# Side-chain replacements in a minibinder against an HTH cro/C1-type protein

A tryptophan, set in a loop beside helices rich in aliphatic and basic side chains, was the landmark of the site studied here. The target was an HTH cro/C1-type domain-containing protein from unclassified Porticoccaceae, and the binder was a 63-residue design with two helices. All structures and effects on binding were computed, and none was tested by experiment.

Target sequence: MTTKLSRKSSKNPSQKQSKKPSKMTTAGQALLDDVLAIKAGASAKTWSPEQLLVISVRKELHKTQPAFAKLLGIPVGTLRDWEQGRKQPDSAAVTLIKVAQRHPQVLEQLVA

Starting binder: SAAEARYERADRETDRRIERYLELTGREDEDDEEEEAEITRIEDQLLDFHLYANNYGRRRAAA

Modelled complex:
């Protein structure tokens, strides 16, 4: 119970007294790093048609990733994997995304 | 050109958004719902720029 609050658990070389941005997430930092790299002239990234479809439909519907995942009936982690290109949606998932694009009200009623 | 001017504008707007993003995320422990919503909006805008800049670079490389 003495003084183990900040010393032992944060004995890491460069972060034991660092001020942390309390609201910066790992995903947010990764996105920022990507944007900074492309602004600095990094090579264009190849985006698959499926990534572009998923992202474009979500933004067209003005939904956050959690809200869109709920609309599609999938875990939000799965949606993030699709958007980042770590996993690919299968053909059934692509069809579902196209349904969401054209008839979002149908899906909204199903998940309500 | 018009395409270059549009890209430069988007690039400058993104600089402002990055500055705002760093300002908001650099604040200590805030349970401010409005700030969290703004952070989420900026993250979407940064994703938009990433896609836009990527497509712009692809078109230039293909030329």
């Amino acid at each position: 119970m003495t003084t183990k609050l900040s010393r032992k658990s944060s004995k890491n070389p460069s972060q034991k007294q660092s001020k942390k941005p309390s609201k910066m997430t790992t995903a947010g930092q990764a996105l920022l790093d990507d944007v900074l790299a492309i602004k600095a002239g990094a090579s264009a990234k190849t985006w698959s048609p499926e990534q572009l479809l998923v992202i474009s439909v979500r933004k067209e519907l003005h939904k956050t990733q959690p809200a869109f995942a709920k609309l599609l009936g999938i875990p939000v982690g799965t949606l993030r994997d699709w958007e980042q290109g770590r996993k690919q949606p299968d053909s059934a998932a692509v069809t579902l995304i196209k349904v969401a694009q054209r008839h979002p009200q149908v899906l909204e009623q199903l998940v309500a | 050109s018009a395409a270059e001017a549009r890209y430069e504008r988007a690039d400058r707007e993104t600089d402002r958004r990055i500055e705002r993003y760093l300002e908001l995320t650099g604040r200590e422990d805030e349970d401010d719902e409005e700030e969290e919503a703004e952070i989420t909006r900026i993250e979407d805008q940064l994703l938009d720029f990433h896609l836009y800049a990527n497509n712009y670079g692809r078109r230039r490389a293909a030329a």

In the starting model, the binder's first helix ran past target M24, L32 and K39. Its second helix extended from target K23, across L31 and V35, to the tryptophan, W47. Each variant was built on, and compared with, the best design up to that point, called the incumbent. Replacements always refer to binder residues.

## D48→L and L51→A

Replacing D48 with leucine and L51 with alanine was predicted to be damaging. D48 had formed a salt bridge with target K59, while L51 had rested against target W47 and I55. The variant could not be placed reliably on the target. Loss of the charge, the hydrophobic bulk or both may have been responsible.

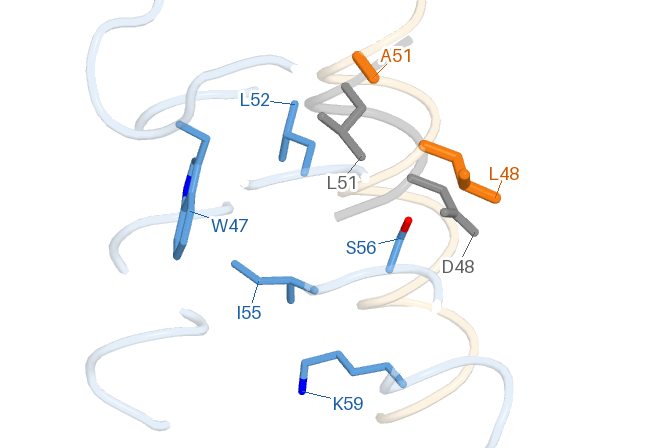
L51→A and D48→L near target W47, I55 and K59, with old side chains in gray, new ones in orange and target residues in blue. Only one of the repeated predictions is pictured each time, with dashes for its possible hydrogen bonds; some don't hold up in repeat predictions, and the text doesn't count them.

## E36→L and L46→F

Computed binding was essentially unchanged by E36→L with L46→F. E36 had only grazed target K23, and leucine found no lasting partner. F46 kept the contacts with target L31 and V35 and added L32, suggesting room for a larger hydrophobic group. Gains elsewhere came with losses, including the hydrogen bond from binder N54 to the target K45 backbone. The incumbent stayed.

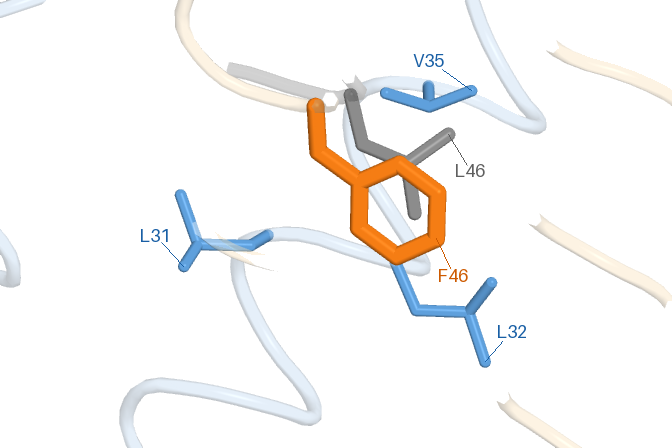
L46→F beside target L31, L32 and V35.

## T40→D

The single replacement T40→D was predicted to be advantageous. Threonine had made no persistent contact from this position in the second helix, whereas aspartate lay against target P66 and formed a salt bridge with target R80. Bringing a carboxylate to this basic residue plausibly explained the gain. The variant became the incumbent.

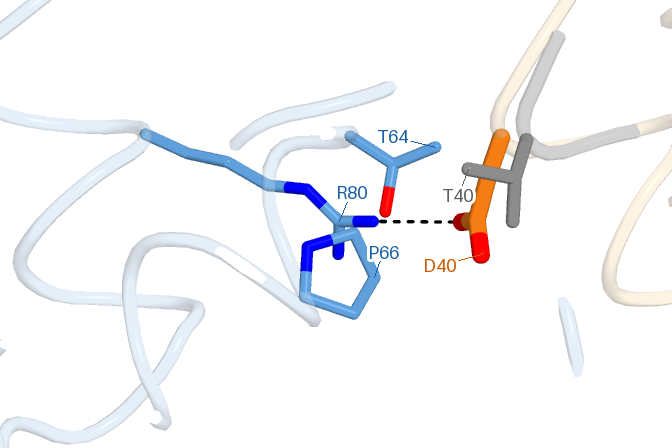
T40→D with target T64, P66 and R80.

## D11→W, Y21→I and A53→W

Together, D11→W, Y21→I and A53→W were expected to hurt severely. D11 had held target K39 through a salt bridge and a backbone hydrogen bond, Y21 had covered target M24 and L32, and A53 had sat against target I38. No dependable binding arrangement emerged. Crowding by either tryptophan was one possible cause, and reduced coverage at position 21 another.

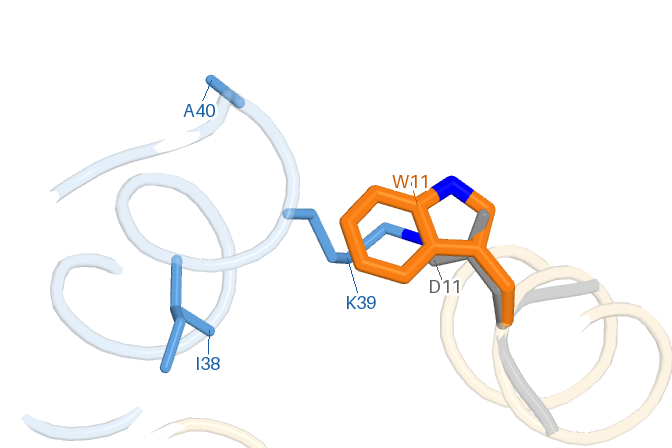
D11→W near target I38, K39 and A40, with the variant laid onto the earlier design's pose.

## E43→K

Computed binding fell sharply with E43→K. In the incumbent, this glutamate touched target L31 and formed a salt bridge with target R80. With lysine, the binder's placement became uncertain. Because the replacement was made alone, the loss could be assigned to this position, probably because a positive charge now faced the arginine.

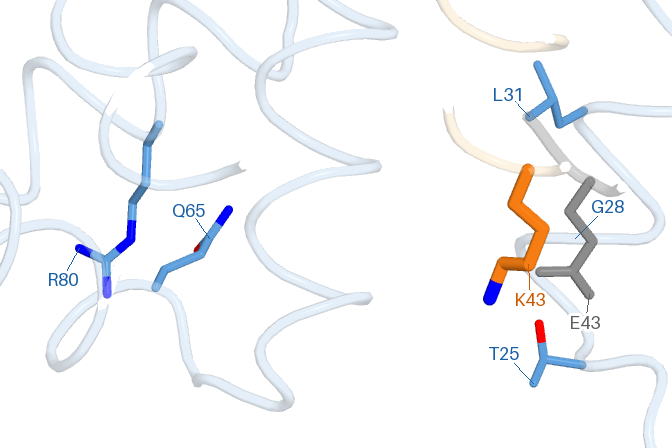
E43→K among target L31, Q65 and R80.

## D15→E and E43→K

Combining D15→E with E43→K was also predicted to be highly damaging, and the modeled complex was again unreliable. D15 had paired with target K39, and glutamate preserved that charge on a longer side chain. Since E43→K alone had caused a large loss, little could be learned about position 15.

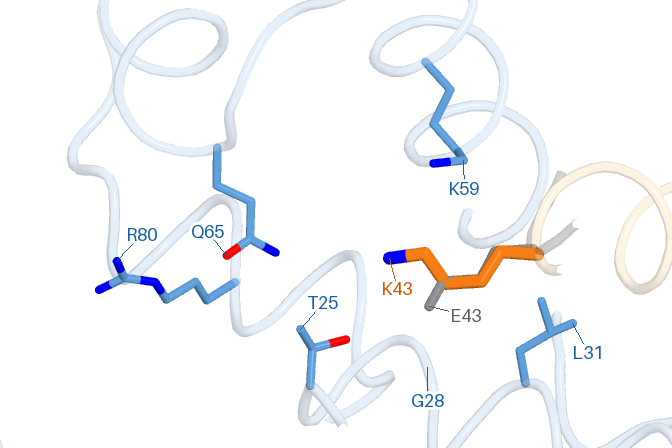
E43→K with target L31, K59, Q65 and R80.

## L46→A and L47→Y

The pair L46→A and L47→Y was expected to hurt badly. L46 had contacted target L31 and V35, and L47 had fitted against target L31, W47 and I55. The variant found no well-defined position. Alanine may have left a gap in this hydrophobic center, or tyrosine may have been too bulky and polar for it.

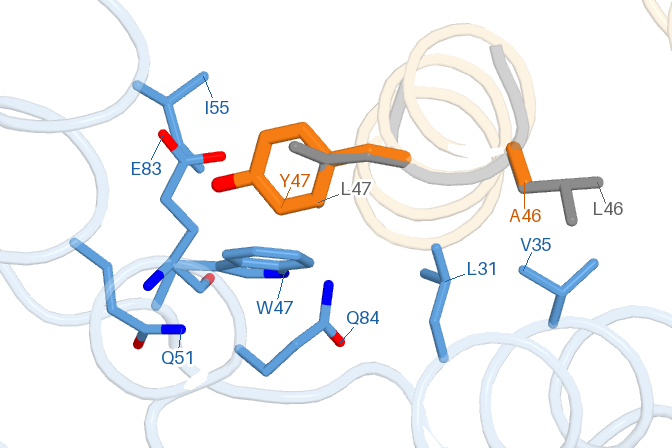
L47→Y and L46→A near target L31, V35, W47 and I55, with the variant superposed on the earlier design's pose.

## Y21→W, E28→Y and N54→V

Computed binding went down with Y21→W, E28→Y and N54→V. W21 added target G28 and Q29 to its contacts with M24 and L32, while loop position 28 remained peripheral. Valine gave up the hydrogen bond from N54 to the target K45 backbone and only brushed the surrounding loop. The salt bridge between binder E43 and target R80 also disappeared. These losses may have outweighed the tryptophan's broader coverage.

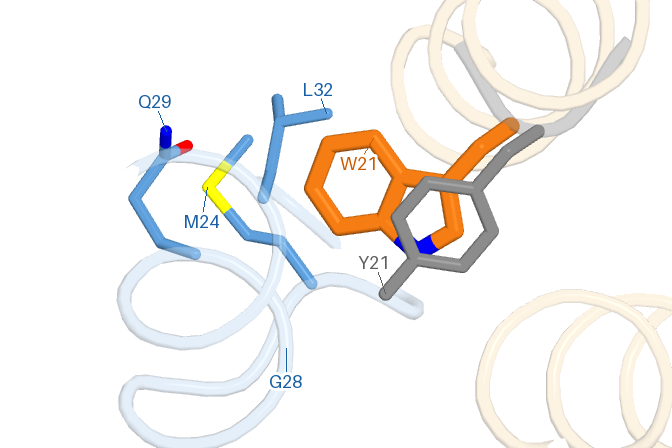
Y21→W against target M24, G28, Q29 and L32.

## F49→Y

F49→Y was predicted to be damaging. Both rings lay against target V35 and K39, and the only contact lost was between binder N54 and target K45. The contacts offered no clear explanation, although the added hydroxyl may have been poorly accommodated beside nonpolar surface.

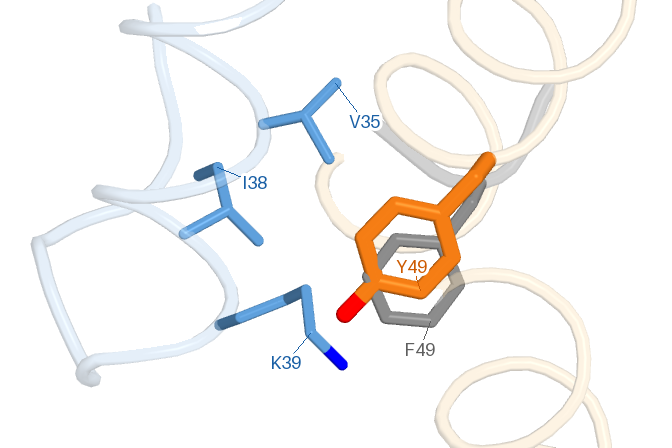
F49→Y next to target V35, I38 and K39.

## A53→P

A steep drop in computed binding followed A53→P. Alanine had touched target I38 from the second helix, and the proline variant could not be positioned with any certainty. Proline lacks the amide hydrogen needed for regular helical bonding, so it probably distorted the segment facing the target's W47 loop.

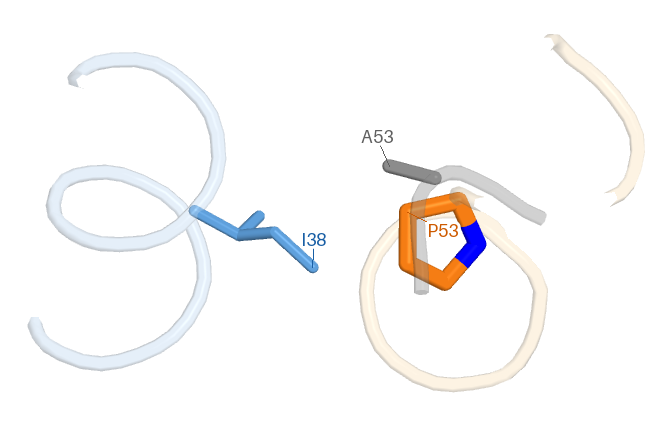
A53→P beside target I38, with the variant overlaid on the earlier design's pose.

## D29→E and N54→S

D29→E together with N54→S was expected to help. In the binder's loop, position 29 lost its backbone hydrogen bond to target K23. N54 had touched target I38, A44 and K45 and bonded to the K45 backbone; serine instead touched target W47 and hydrogen-bonded to it. Binder L51 also shifted from target I55 to L52. The new bond was a plausible source of the gain, though neither replacement was tried alone. Both were carried forward.

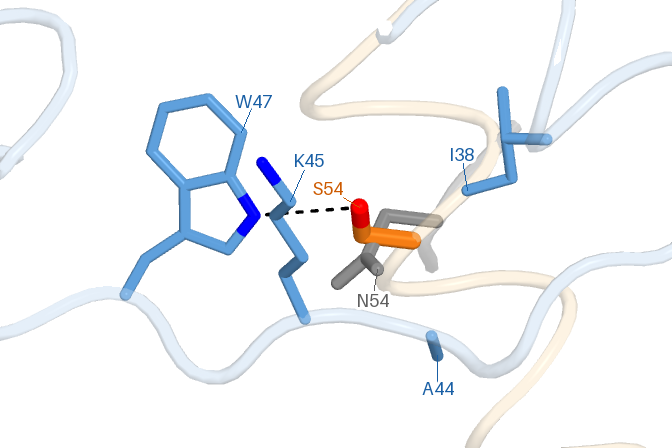
N54→S with target I38, A44, K45 and W47.

## D44→K, A53→K and S54→W

The combination of D44→K, A53→K and S54→W was predicted to be severely damaging, and it yielded no trustworthy complex. D44 had formed salt bridges with target R58 and K59, both of which lysine would be expected to repel. Larger side chains also displaced the alanine beside target I38 and the serine bonded to target W47, so crowding could have contributed.

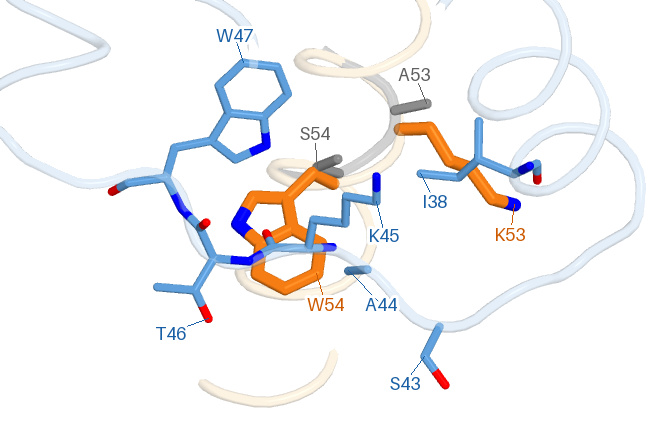
S54→W and A53→K near target I38, K45 and W47, with the variant placed on the earlier design's pose.

## D11→Q, L46→V and S54→D

Computed binding dropped greatly with D11→Q, L46→V and S54→D. Glutamine removed a charge paired with target K39, valine shortened the side chain reaching target L31 and V35, and aspartate replaced the hydroxyl at target W47 with a charged group. The binder's position was unresolved, leaving the individual effects unknown.

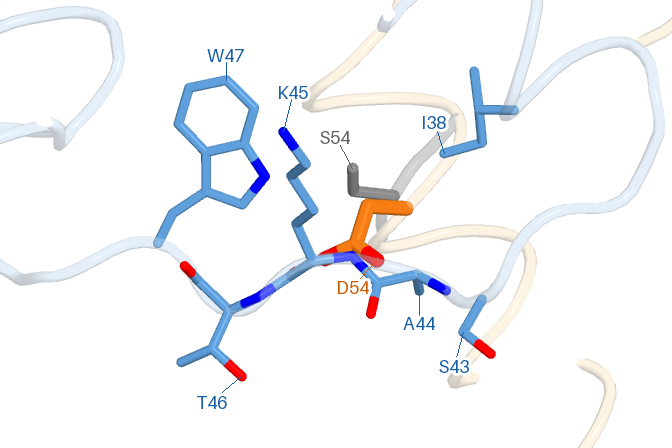
S54→D near target A44, K45 and W47, with the variant laid onto the earlier design's pose.

## D44→V and F49→L

D44→V with F49→L was expected to hurt considerably. Valine could not reproduce the salt bridges to target R58 and K59, and leucine offered less surface than the ring that had covered target V35 and K39. No reliable arrangement was obtained, and either change could have been at fault.

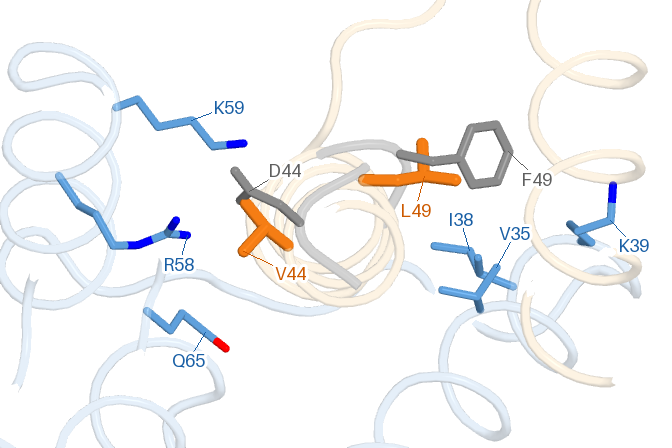
F49→L and D44→V with target V35, K39, R58 and K59, with the variant superposed on the earlier design's pose.

## A2→E and T25→A

A2→E and T25→A were predicted to be tolerated, with no appreciable change. Position 2 made no sustained contact in either form. At the end of the first helix, A25 still touched target M24 but lost the contact with target K23 and the main-chain hydrogen bond to target S22. Those interactions appeared dispensable in this setting. The incumbent was retained.

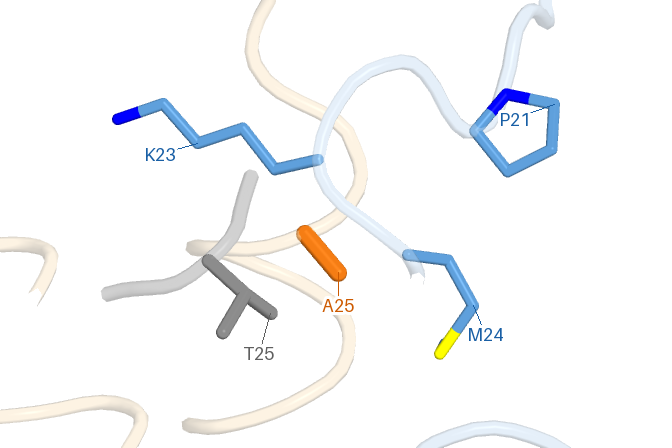
T25→A beside target P21, K23 and M24.

## T25→V, H50→Q and L51→I

Computed binding went up with T25→V, H50→Q and L51→I. V25 kept the threonine's contacts and added a main-chain hydrogen bond to target K23. H50 had touched target D34, I38, K45 and W47; of these, glutamine kept only W47, but it hydrogen-bonded to target Q84. I51 stayed against target W47 and exchanged L52 for I55.

Elsewhere, binder D40 gained target T64 but lost its salt bridge to R80, and binder L47 lost target L31 and E83. The new hydrogen bonds and altered packing may have more than compensated, though no single replacement could be credited. All three entered the incumbent.

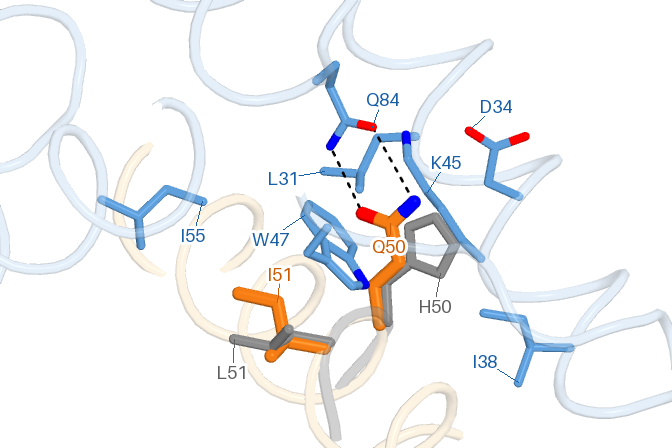
H50→Q and L51→I among target D34, I38, W47, I55 and Q84.

## D11→S

Computed binding held about level after D11→S. Serine preserved the backbone hydrogen bond to target K39 and replaced the salt bridge with another hydrogen bond, while binder I18 lost touch with that lysine. A small polar residue therefore seemed sufficient here, and the charge alone was unlikely to explain the earlier losses involving position 11. The incumbent kept D11.

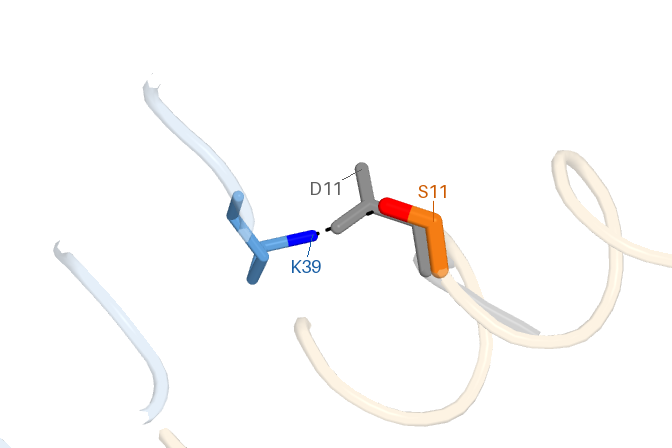
D11→S beside target K39.

## D48→N and R58→F

The replacements D48→N and R58→F were predicted to be strongly damaging. Asparagine reduced the salt bridge with target K59 to a hydrogen bond. Binder R58 had hydrogen-bonded to the target K45 backbone, whereas phenylalanine merely rested against target A44. Weakening of either polar interaction could have accounted for the decline.

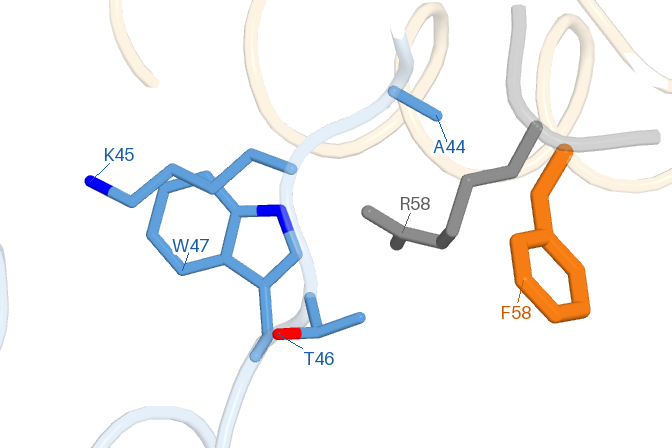
R58→F near target A44, K45, T46 and W47.

## I18→L, D48→N and R58→K

I18→L, D48→N and R58→K together were expected to hurt substantially. L18 remained against target K39 but moved from target L32 to V35. N48 again offered target K59 only a hydrogen bond. Binder K58 touched target A44 and lost the bond to the K45 backbone, which binder S54 took up. Keeping a positive charge at position 58 was thus insufficient in this combination, and the separate roles of D48 and R58 remained unresolved.

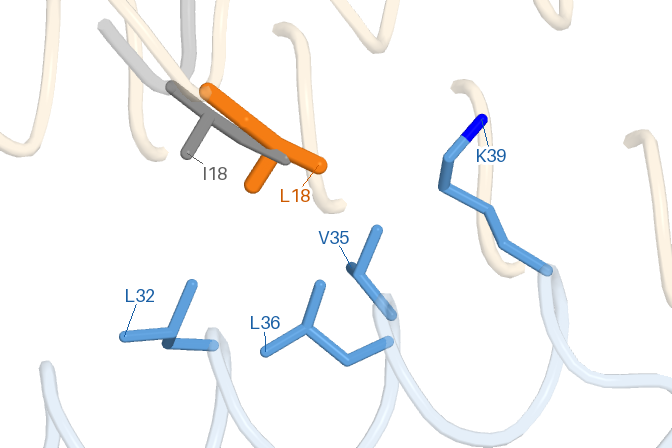
I18→L with target L32, V35, L36 and K39.

## The final design

The best design overall carried T25→V, D29→E, T40→D, H50→Q, L51→I and N54→S. Its predicted binding was far better than that of the starting design, and its interface was modeled with confidence.

Final binder: SAAEARYERADRETDRRIERYLELVGREEEDDEEEEAEIDRIEDQLLDFQIYASNYGRRRAAA

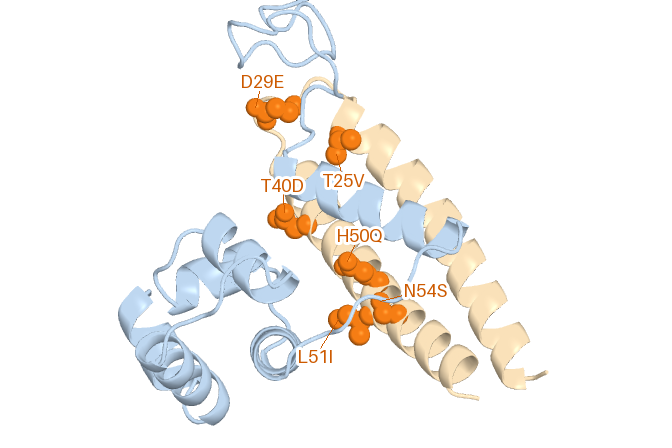
The final complex, with the target in pale blue, the binder in pale orange and side chains that differ from the start as orange spheres.

## What the predictions favored

The predictions favored acidic residues along the second helix: E43 facing target R80, D44 facing target R58 and K59, and D48 facing target K59. Evidence was firmest for E43, since the others were changed only in combinations. D40 was advantageous as well, although it ended up against target T64 and P66 without its salt bridge.

The hydrophobic center favored leucine at position 46, beside target L31, with phenylalanine tolerated and smaller residues appearing only in damaging variants. Binder L47 and I51 covered target W47 and I55, and F49 was preferred to tyrosine against target V35 and K39. Around the tryptophan, the favored combination had compact hydrogen-bonding residues, Q50 and S54, with binder R58 reaching the target K45 backbone.

On the first helix, D11, D15 and I18 engaged target K39, with serine acceptable at position 11. Y21 and V25 lay against target M24, and binder E35 paired with nearby target K23.

The clearest choices to avoid were a positive charge at position 43, proline at 53 and tyrosine at 49. Less directly, the predictions argued against removing the acids at 44 and 48, losing the arginine at 58, or placing bulky side chains at 53 and 54.